# Interface variants of a minibinder against OMP200

The target is OMP200 from Helicobacter.

Target sequence: MQEFNLEDLRTRALSLLLNPELISDSMLSWAYTESLEFCAGRKAPIYALYDFALMRLKRLLKMPFSDEDALIYENARKAIERAPLIEAPAQRFVRTRDFGL

Starting binder sequence: SLLRELKRLERRAPEKYKKDYAFLYELIRDRLEESEESPRETVRRIMRRLRKEREVLRNNGRNISVAEDALRAMERFLS

Co-folded model of the target and the binder:
Amino acid sequence: MQEFNLEDLRTRALSLLLNPELISDSMLSWAYTESLEFCAGRKAPIYALYDFALMRLKRLLKMPFSDEDALIYENARKAIERAPLIEAPAQRFVRTRDFGL
Amino acid sequence: SLLRELKRLERRAPEKYKKDYAFLYELIRDRLEESEESPRETVRRIMRRLRKEREVLRNNGRNISVAEDALRAMERFLS
């Protein structure tokens, strides 16, 4: 079982693109963080975090977005939204909201 | 202006980082055009997100100079 991490996201993103020079670290980091913020402390399935980030990355690259891509994105989004919140200890941390820039 | 400063940064950047600057230029331009909030609030929101991105890059041993340059340009815009 993998954890959700930036370097594995890079590997998956490179397998989807014909030209690795299209992906910058800034784009990759932005897509990665979007998935983490959308997750918002839920125990989301790891596959859904990657699928969400990859589809966000395709949008950042302005690549064509097929019907299959849209389905993958929607299924990932639903899987994340349906995931249970991580049960916190008695003390709670203050969260910074993702602003959807 | 902020967009002019960002384009200058891209122009002067080493070739391997020009895409990162170009990405941030387009992101900021698009958010300024799309947002119904003031330009200043839009920039503040982008800065908050970009600080998080900088830490992700730092923790992964990646270059942070692009993010730092963009943050400085945005700080100047807000000052």
């Amino acid at each position: 079982m993998q954890e959700f991490n930036l370097e594995d996201l890079r590997t998956r993103a490179l397998s989807l693109l014909l030209n690795p020079e299209l992906i910058s670290d800034s784009m990759l980091s932005w897509a990665y963080t979007e998935s983490l913020e959308f997750c918002a402390g839920r125990k989301a399935p790891i596959y859904a975090l990657y699928d969400f980030a990859l589809m966000r990355l395709k949008r950042l690259l302005k690549m064509p977005f097929s019907d299959e891509d849209a389905l993958i994105y929607e299924n990932a989004r639903k899987a994340i939204e349906r995931a249970p919140l991580i049960e916190a200890p008695a003390q709670r941390f203050v969260r910074t909201r993702d602003f959807g820039l | 202006s902020l967009l002019r400063e960002l384009k200058r940064l891209e122009r002067r950047a080493p070739e391997k980082y020009k895409k990162d600057y170009a990405f941030l230029y387009e992101l900021i331009r698009d958010r300024l055009e799309e947002s119904e909030e003031s330009p200043r609030e839009t920039v503040r929101r982008i800065m908050r997100r970009l600080r998080k991105e900088r830490e992700v890059l730092r923790n992964n041993g990646r270059n942070i100079s692009v993010a730092e340059d963009a943050l400085r340009a945005m700080e100047r815009f807000l000052s």

Every statement about binding rests on a prediction, with structures and outcomes alike computed rather than measured.

## The helix faces over target Ser26 and Trp30

The first mutant changes binder aspartate 20 to tyrosine, and predicted binding is far weaker. In the starting design, which serves as the template, Asp20 on helix 2 hydrogen bonds to target Ser24 and Ser26 and to the backbone of target Asp25 and Ser26. The mutant has no reliable bound arrangement, probably because a bulky ring cannot reproduce the bonds of a compact carboxylate.

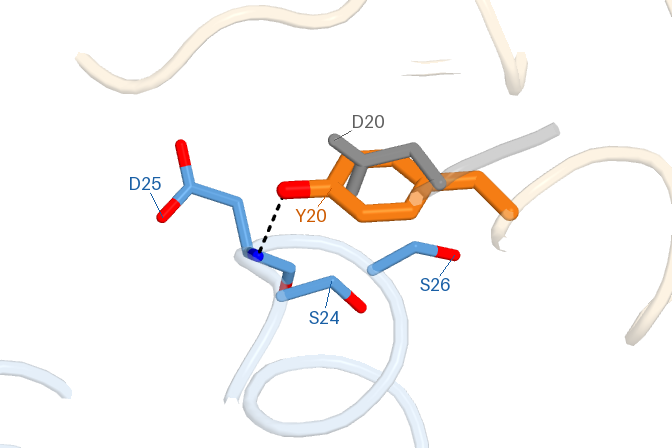
Binder aspartate 20 (gray) to tyrosine (orange), with target Ser24, Asp25 and Ser26 in blue. Dashes in these pictures mark polar contacts in a single prediction; the description keeps to bonds found in a majority of the models.

On binder helix 3, changing leucine 57 to tyrosine makes predicted affinity fall sharply. Leu57 rests against target Asp25 and Ser29, whereas the tyrosine mutant cannot be placed with confidence. The space may be too tight for a rigid aromatic ring.

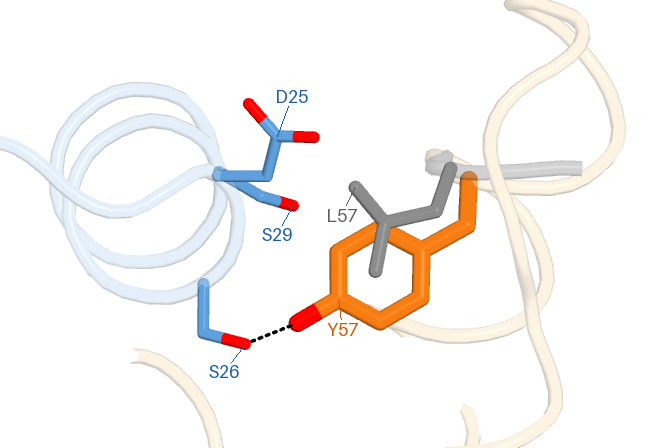
Binder leucine 57 to tyrosine, beside target Asp25, Ser26 and Ser29.

The replacement of arginine 49 to lysine, also on binder helix 3, is predicted to boost binding. Both residues hydrogen bond to the backbone of target Trp30 and lie against Trp30, Thr33 and Glu34. Lysine adds contact with target Glu37 and a salt bridge to Glu34, though the gain may simply reflect a poor fit of the longer arginine. This mutant becomes the template.

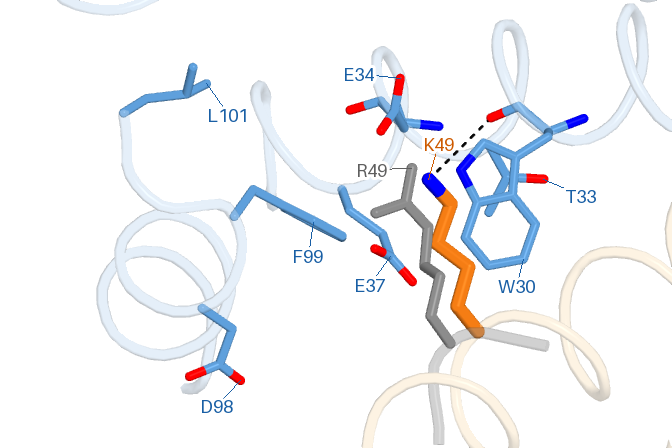
Binder arginine 49 to lysine, with target residues including Trp30, Thr33, Glu34 and Glu37.

With binder phenylalanine 23 changed to tryptophan, the modelled interface deteriorates. Either ring reaches from helix 2 into a largely hydrophobic patch formed by target Ser26, Met27, Trp30 and Leu60. The unchanged partners do not explain the loss, but the larger indole may fit less comfortably.

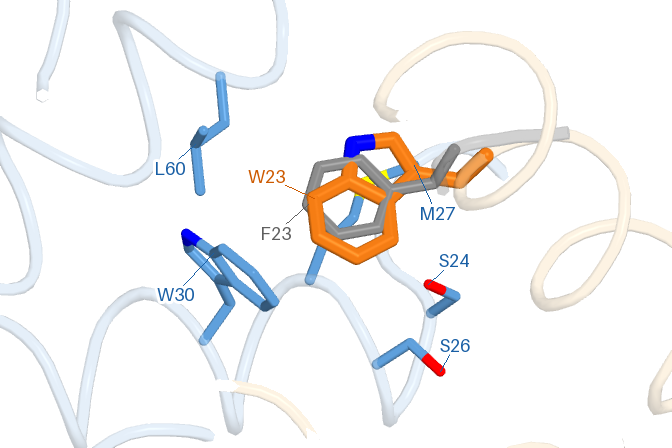
Binder phenylalanine 23 to tryptophan, among target Ser26, Met27, Trp30 and Leu60.

Changing binder phenylalanine 23 to tyrosine leaves predicted binding much weaker. The packing against target Met27, Trp30 and Leu60 gives way to an uncertain complex. Tyrosine adds only a hydroxyl, which suggests that this patch tolerates extra length and buried polarity poorly.

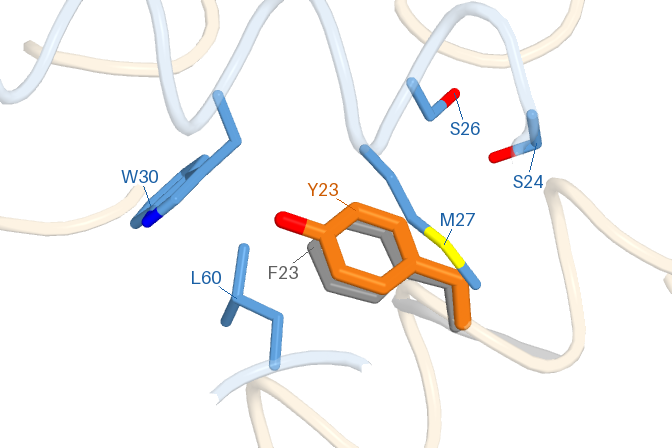
Binder phenylalanine 23 to tyrosine, among target Ser26, Met27, Trp30 and Leu60.

The next mutant takes binder aspartate 20 to leucine, and predicted affinity falls steeply. Leucine is close to aspartate in size, but its side chain cannot hydrogen bond to the target stretch from Ser24 to Ser26, and no dependable complex emerges. Together with the tyrosine result, this points to a need for polar bonding as well as compact shape.

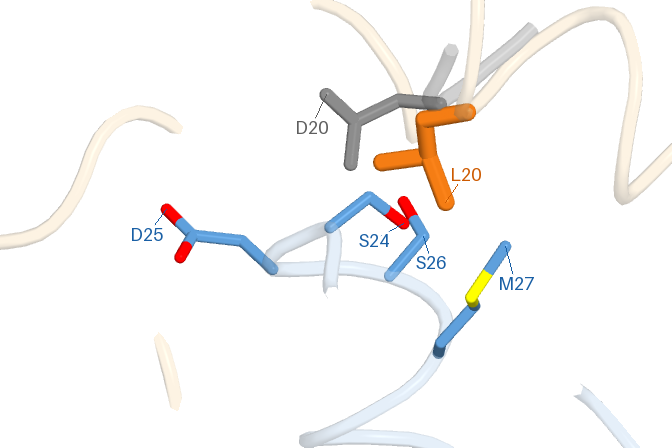
Binder aspartate 20 to leucine, laid onto the template's pose near target Ser24, Asp25, Ser26 and Met27.

## Binder helix 3 and the adjoining loop

In the binder loop after helix 3, changing arginine 62 to lysine greatly improves the modelled interface. Each residue forms a salt bridge with target Glu7 while sitting near the like charge of target Arg10. Elsewhere, binder Lys49 loses contact with target Thr33, and binder Val56 with target Leu6. These contacts do not account for so large a gain. Lys62 joins Lys49 in the template.

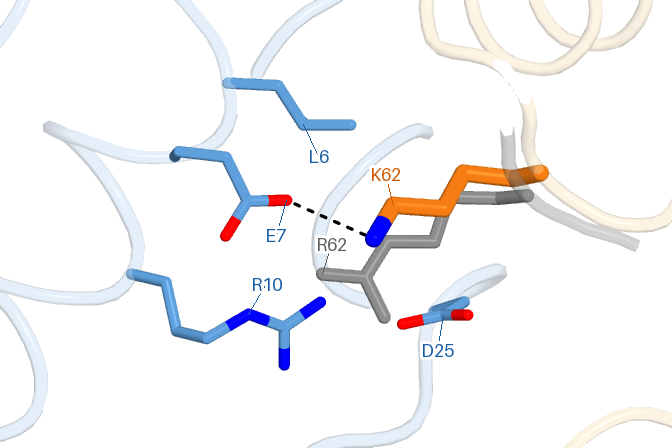
Binder arginine 62 to lysine, near target Leu6, Glu7, Arg10 and Asp25.

Shortening binder lysine 52 to serine is predicted to diminish binding. Lys52 extends from helix 3 to lie against target Glu37 and form a salt bridge with it, while serine only grazes target Thr33 and Glu37. Serine is probably too short to keep a useful polar bond to the glutamate.

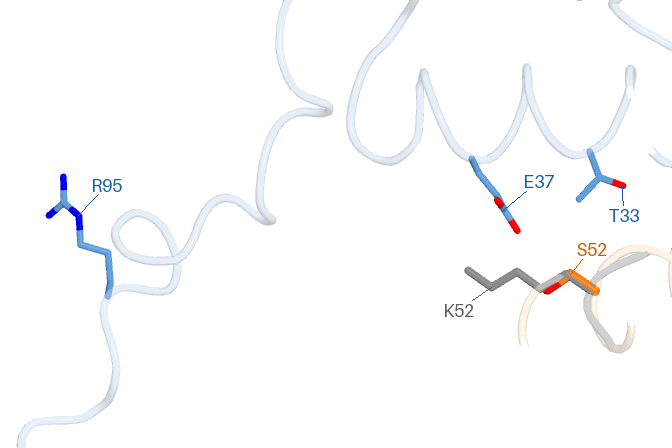
Binder lysine 52 to serine, with target Thr33, Glu37 and Arg95.

Trimming binder glutamate 53 to alanine makes predicted affinity rise. Glu53 lies against target Ser26, Ser29 and Trp30, whereas alanine contacts only Ser29 and hydrogen bonds to it through its own backbone. Binder Ile46 now meets target Trp30, and binder Val56 regains target Leu6. Binder Asp20 gains packing against target Ser24 but loses hydrogen bonds to that residue and the Asp25 backbone. Removing a large acidic group may let helix 3 settle better against an already acidic surface. Ala53 is carried forward in the template.

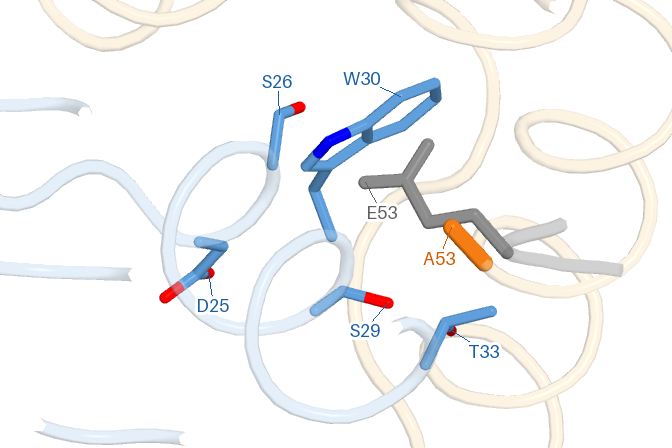
Binder glutamate 53 to alanine, facing target Ser26, Ser29, Trp30 and Thr33.

One turn along the helix, changing binder valine 56 to leucine leaves predicted binding about the same. Valine touches target Leu6 and Tyr32, and leucine keeps Tyr32 while trading Leu6 for Phe4, Thr33 and Leu36. Binder Lys19 also gains hydrogen bonds to the backbone of target Pro20 and Ile23. The broader contact brings no clear benefit, so the template keeps valine.

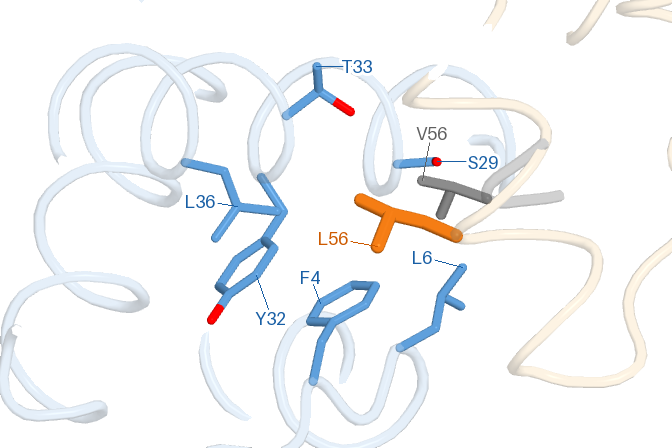
Binder valine 56 to leucine, among target Phe4, Leu6, Tyr32, Thr33 and Leu36.

## Around target Glu34 and Ser26

On binder helix 2, the replacement of arginine 31 to methionine has little effect on predicted affinity. Arg31 forms a salt bridge with target Glu34 but lies close to target Arg56, while methionine leans on target Trp30. Losing both an attraction and a repulsion, with some nonpolar contact added, may amount to an even exchange. Arg31 stays.

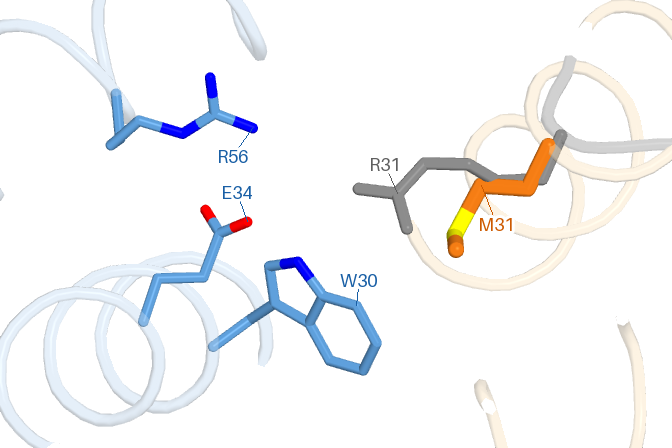
Binder arginine 31 to methionine, near target Trp30, Glu34 and Arg56.

When binder valine 66 changes to leucine on helix 4, predicted binding is weaker. Both residues only brush target Ser26, but in the mutant binder Asp20 loses its hydrogen bonds to that serine and its backbone, and binder Ile46 leaves target Trp30. New contacts, including a hydrogen bond from Asp20 to target Ser24, apparently fail to compensate. The larger side chain may act indirectly by shifting how the binder sits.

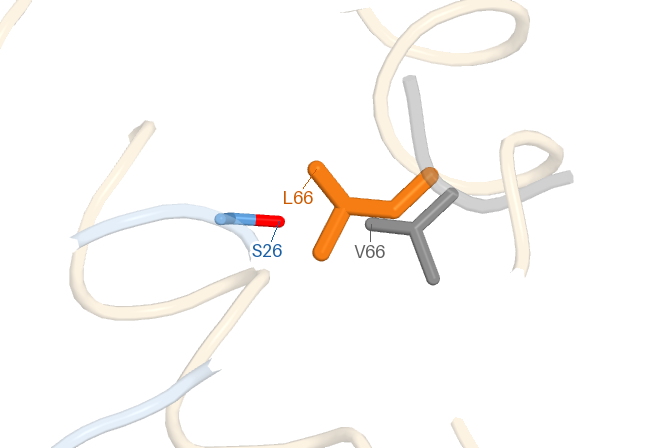
Binder valine 66 to leucine, beside target Ser26.

Changing binder lysine 49 to histidine leaves the modelled interface about as favorable as before. In the current template, Lys49 lies against target Trp30 and forms salt bridges with Glu34 and Glu37. Histidine contacts target Trp30, Thr33 and Glu34 and hydrogen bonds to the Trp30 backbone, while binder Arg31 loses its bridge to Glu34. Salt bridges therefore seem dispensable here, although lysine remains in the template.

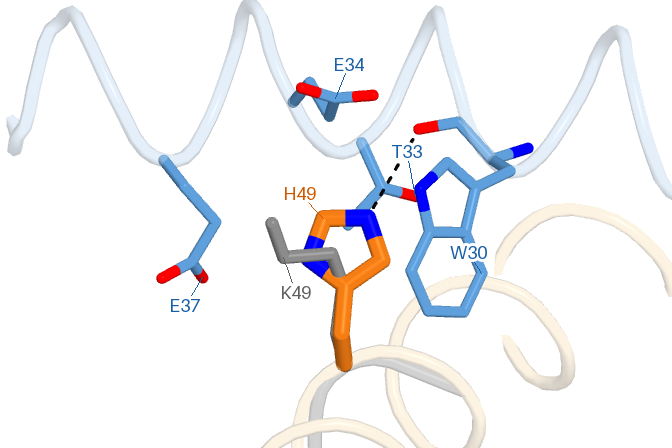
Binder lysine 49 to histidine, with target Trp30, Thr33, Glu34 and Glu37.

## The acidic patches at target Glu7, Asp25, Glu34 and Glu37

The loop mutant taking binder lysine 62 to tyrosine holds predicted affinity roughly level. In place of the salt bridge to target Glu7, tyrosine hydrogen bonds to Glu7 and Arg10 and rests against target Leu6, Glu7 and Asp25. These neutral interactions plausibly make up for the lost charge pair, and the template is unchanged.

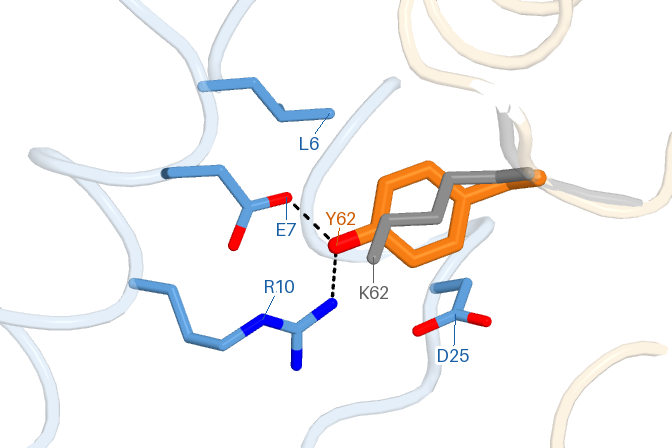
Binder lysine 62 to tyrosine, near target Leu6, Glu7, Arg10 and Asp25.

With binder leucine 57 changed to phenylalanine, the modelled interface deteriorates severely. The ring keeps leucine's contacts with target Asp25 and Ser29 and adds Leu6 and Ser26, while the contacts of binder Asp20 shift. Since tyrosine also fares badly, aromatic bulk is the likely problem. Touching more residues need not mean fitting them better.

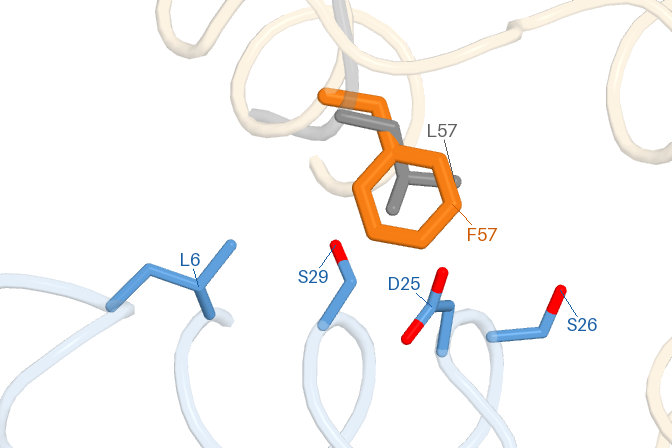
Binder leucine 57 to phenylalanine, beside target Leu6, Asp25, Ser26 and Ser29.

Changing binder lysine 52 to asparagine makes no clear difference to predicted binding. A hydrogen bond to target Glu37 replaces the salt bridge and the packing against Thr33 and Glu37. Set beside the serine mutant, this suggests that a direct polar bond matters more than positive charge. Lys52 is retained.

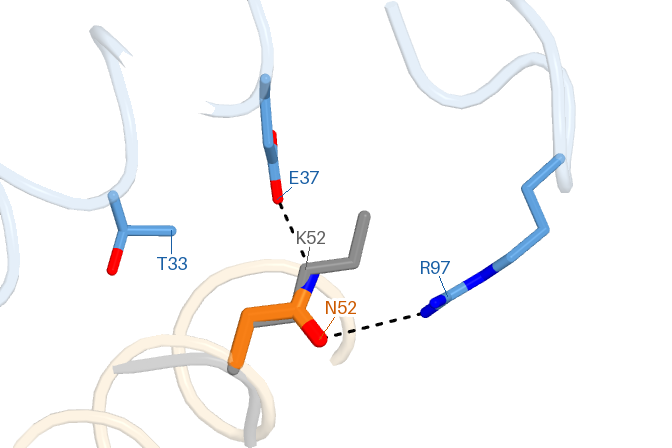
Binder lysine 52 to asparagine, with target Thr33, Glu37 and Arg97.

After the replacement of binder lysine 49 to tyrosine, predicted affinity is essentially unchanged. The ring covers target Trp30, Glu34 and Glu37 as lysine does, but without salt bridges. As with histidine, packing appears sufficient, and the template keeps lysine.

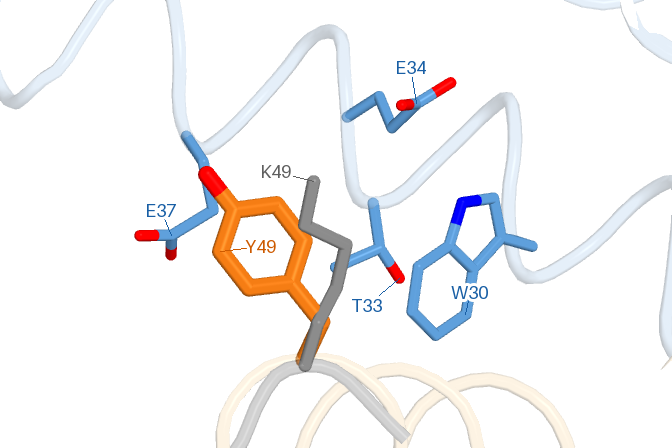
Binder lysine 49 to tyrosine, with target Trp30, Thr33, Glu34 and Glu37.

Cutting binder arginine 31 to alanine is predicted neither to boost nor to diminish binding appreciably. Alanine gives up the bridge to target Glu34, avoids the like charge of target Arg56 and makes no consistent contact of its own. Arg31 stays in the template, but its net contribution seems small.

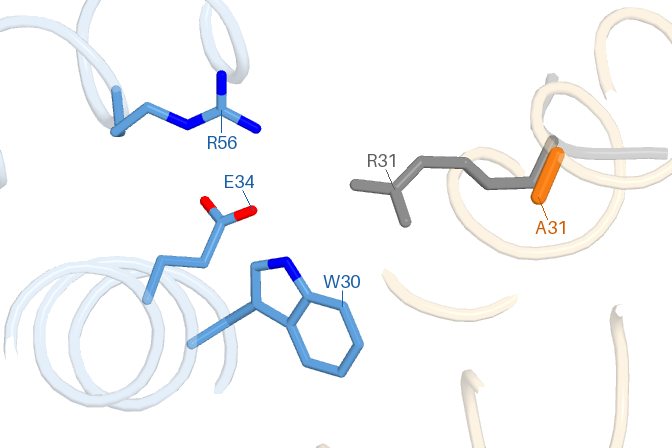
Binder arginine 31 to alanine, near target Trp30, Glu34 and Arg56.

Changing binder leucine 57 to glutamine gives predicted binding similar to the template's. Glutamine keeps contact with target Ser29 but not Asp25. Among the nearby shifts, binder Lys62 reaches target Leu6 and binder Ala53 loses its backbone bond to Ser29. The site appears to tolerate a flexible polar chain far better than a ring, but the replacement is not carried forward.

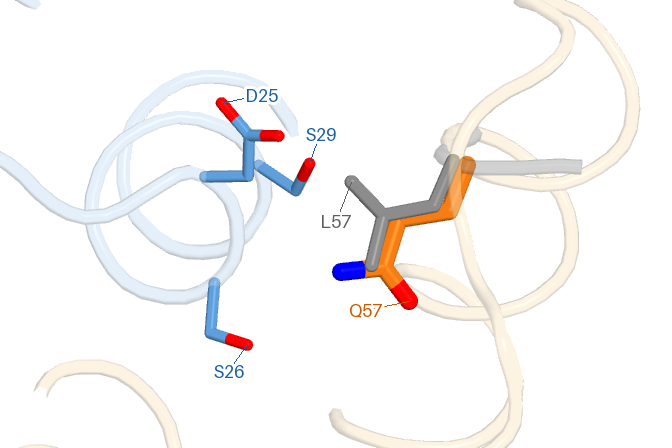
Binder leucine 57 to glutamine, beside target Asp25, Ser26 and Ser29.

## The whole interface

The best design in the series combines arginine 49 to lysine, glutamate 53 to alanine and arginine 62 to lysine. Its predicted binding is far stronger than that of the starting design, and its interface is modelled with confidence.

Final binder sequence: SLLRELKRLERRAPEKYKKDYAFLYELIRDRLEESEESPRETVRRIMRKLRKAREVLRNNGKNISVAEDALRAMERFLS

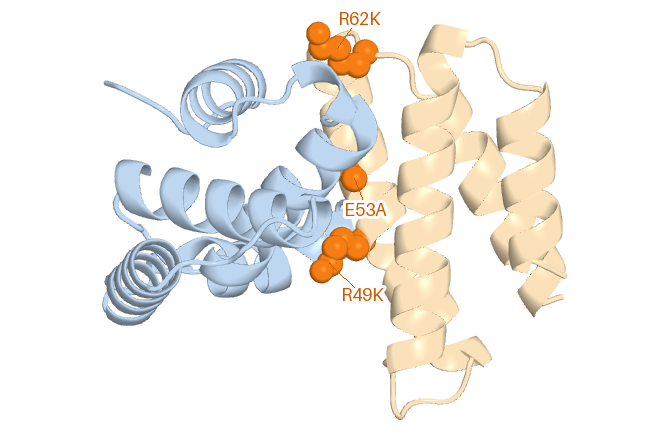
The final complex, with the target in pale blue, the binder in pale orange and side chains that differ from the start as orange spheres.

The predictions favor a binder anchored by two residues on helix 2: Asp20, hydrogen bonding around target Ser26, and Phe23, seated against target Met27, Trp30 and Leu60. On helix 3, they favor small alanine at position 53 and leucine or glutamine at 57, both facing target Ser29. Binder position 52 appears to need a polar side chain that can bond to target Glu37, as lysine and asparagine do.

At binder positions 49 and 62, the predictions prefer lysine to arginine, yet positive charge seems optional, since tyrosine serves about equally at both and histidine at 49. Binder position 31 is permissive, and 56 accepts valine or leucine.

The binder replacements to avoid, on these predictions, are those that remove the hydrogen bonds of Asp20, enlarge Phe23 or add a hydroxyl to it, or put an aromatic ring at 57. Serine at 52 and leucine at 66 are also disfavored, even though position 66 scarcely meets the target.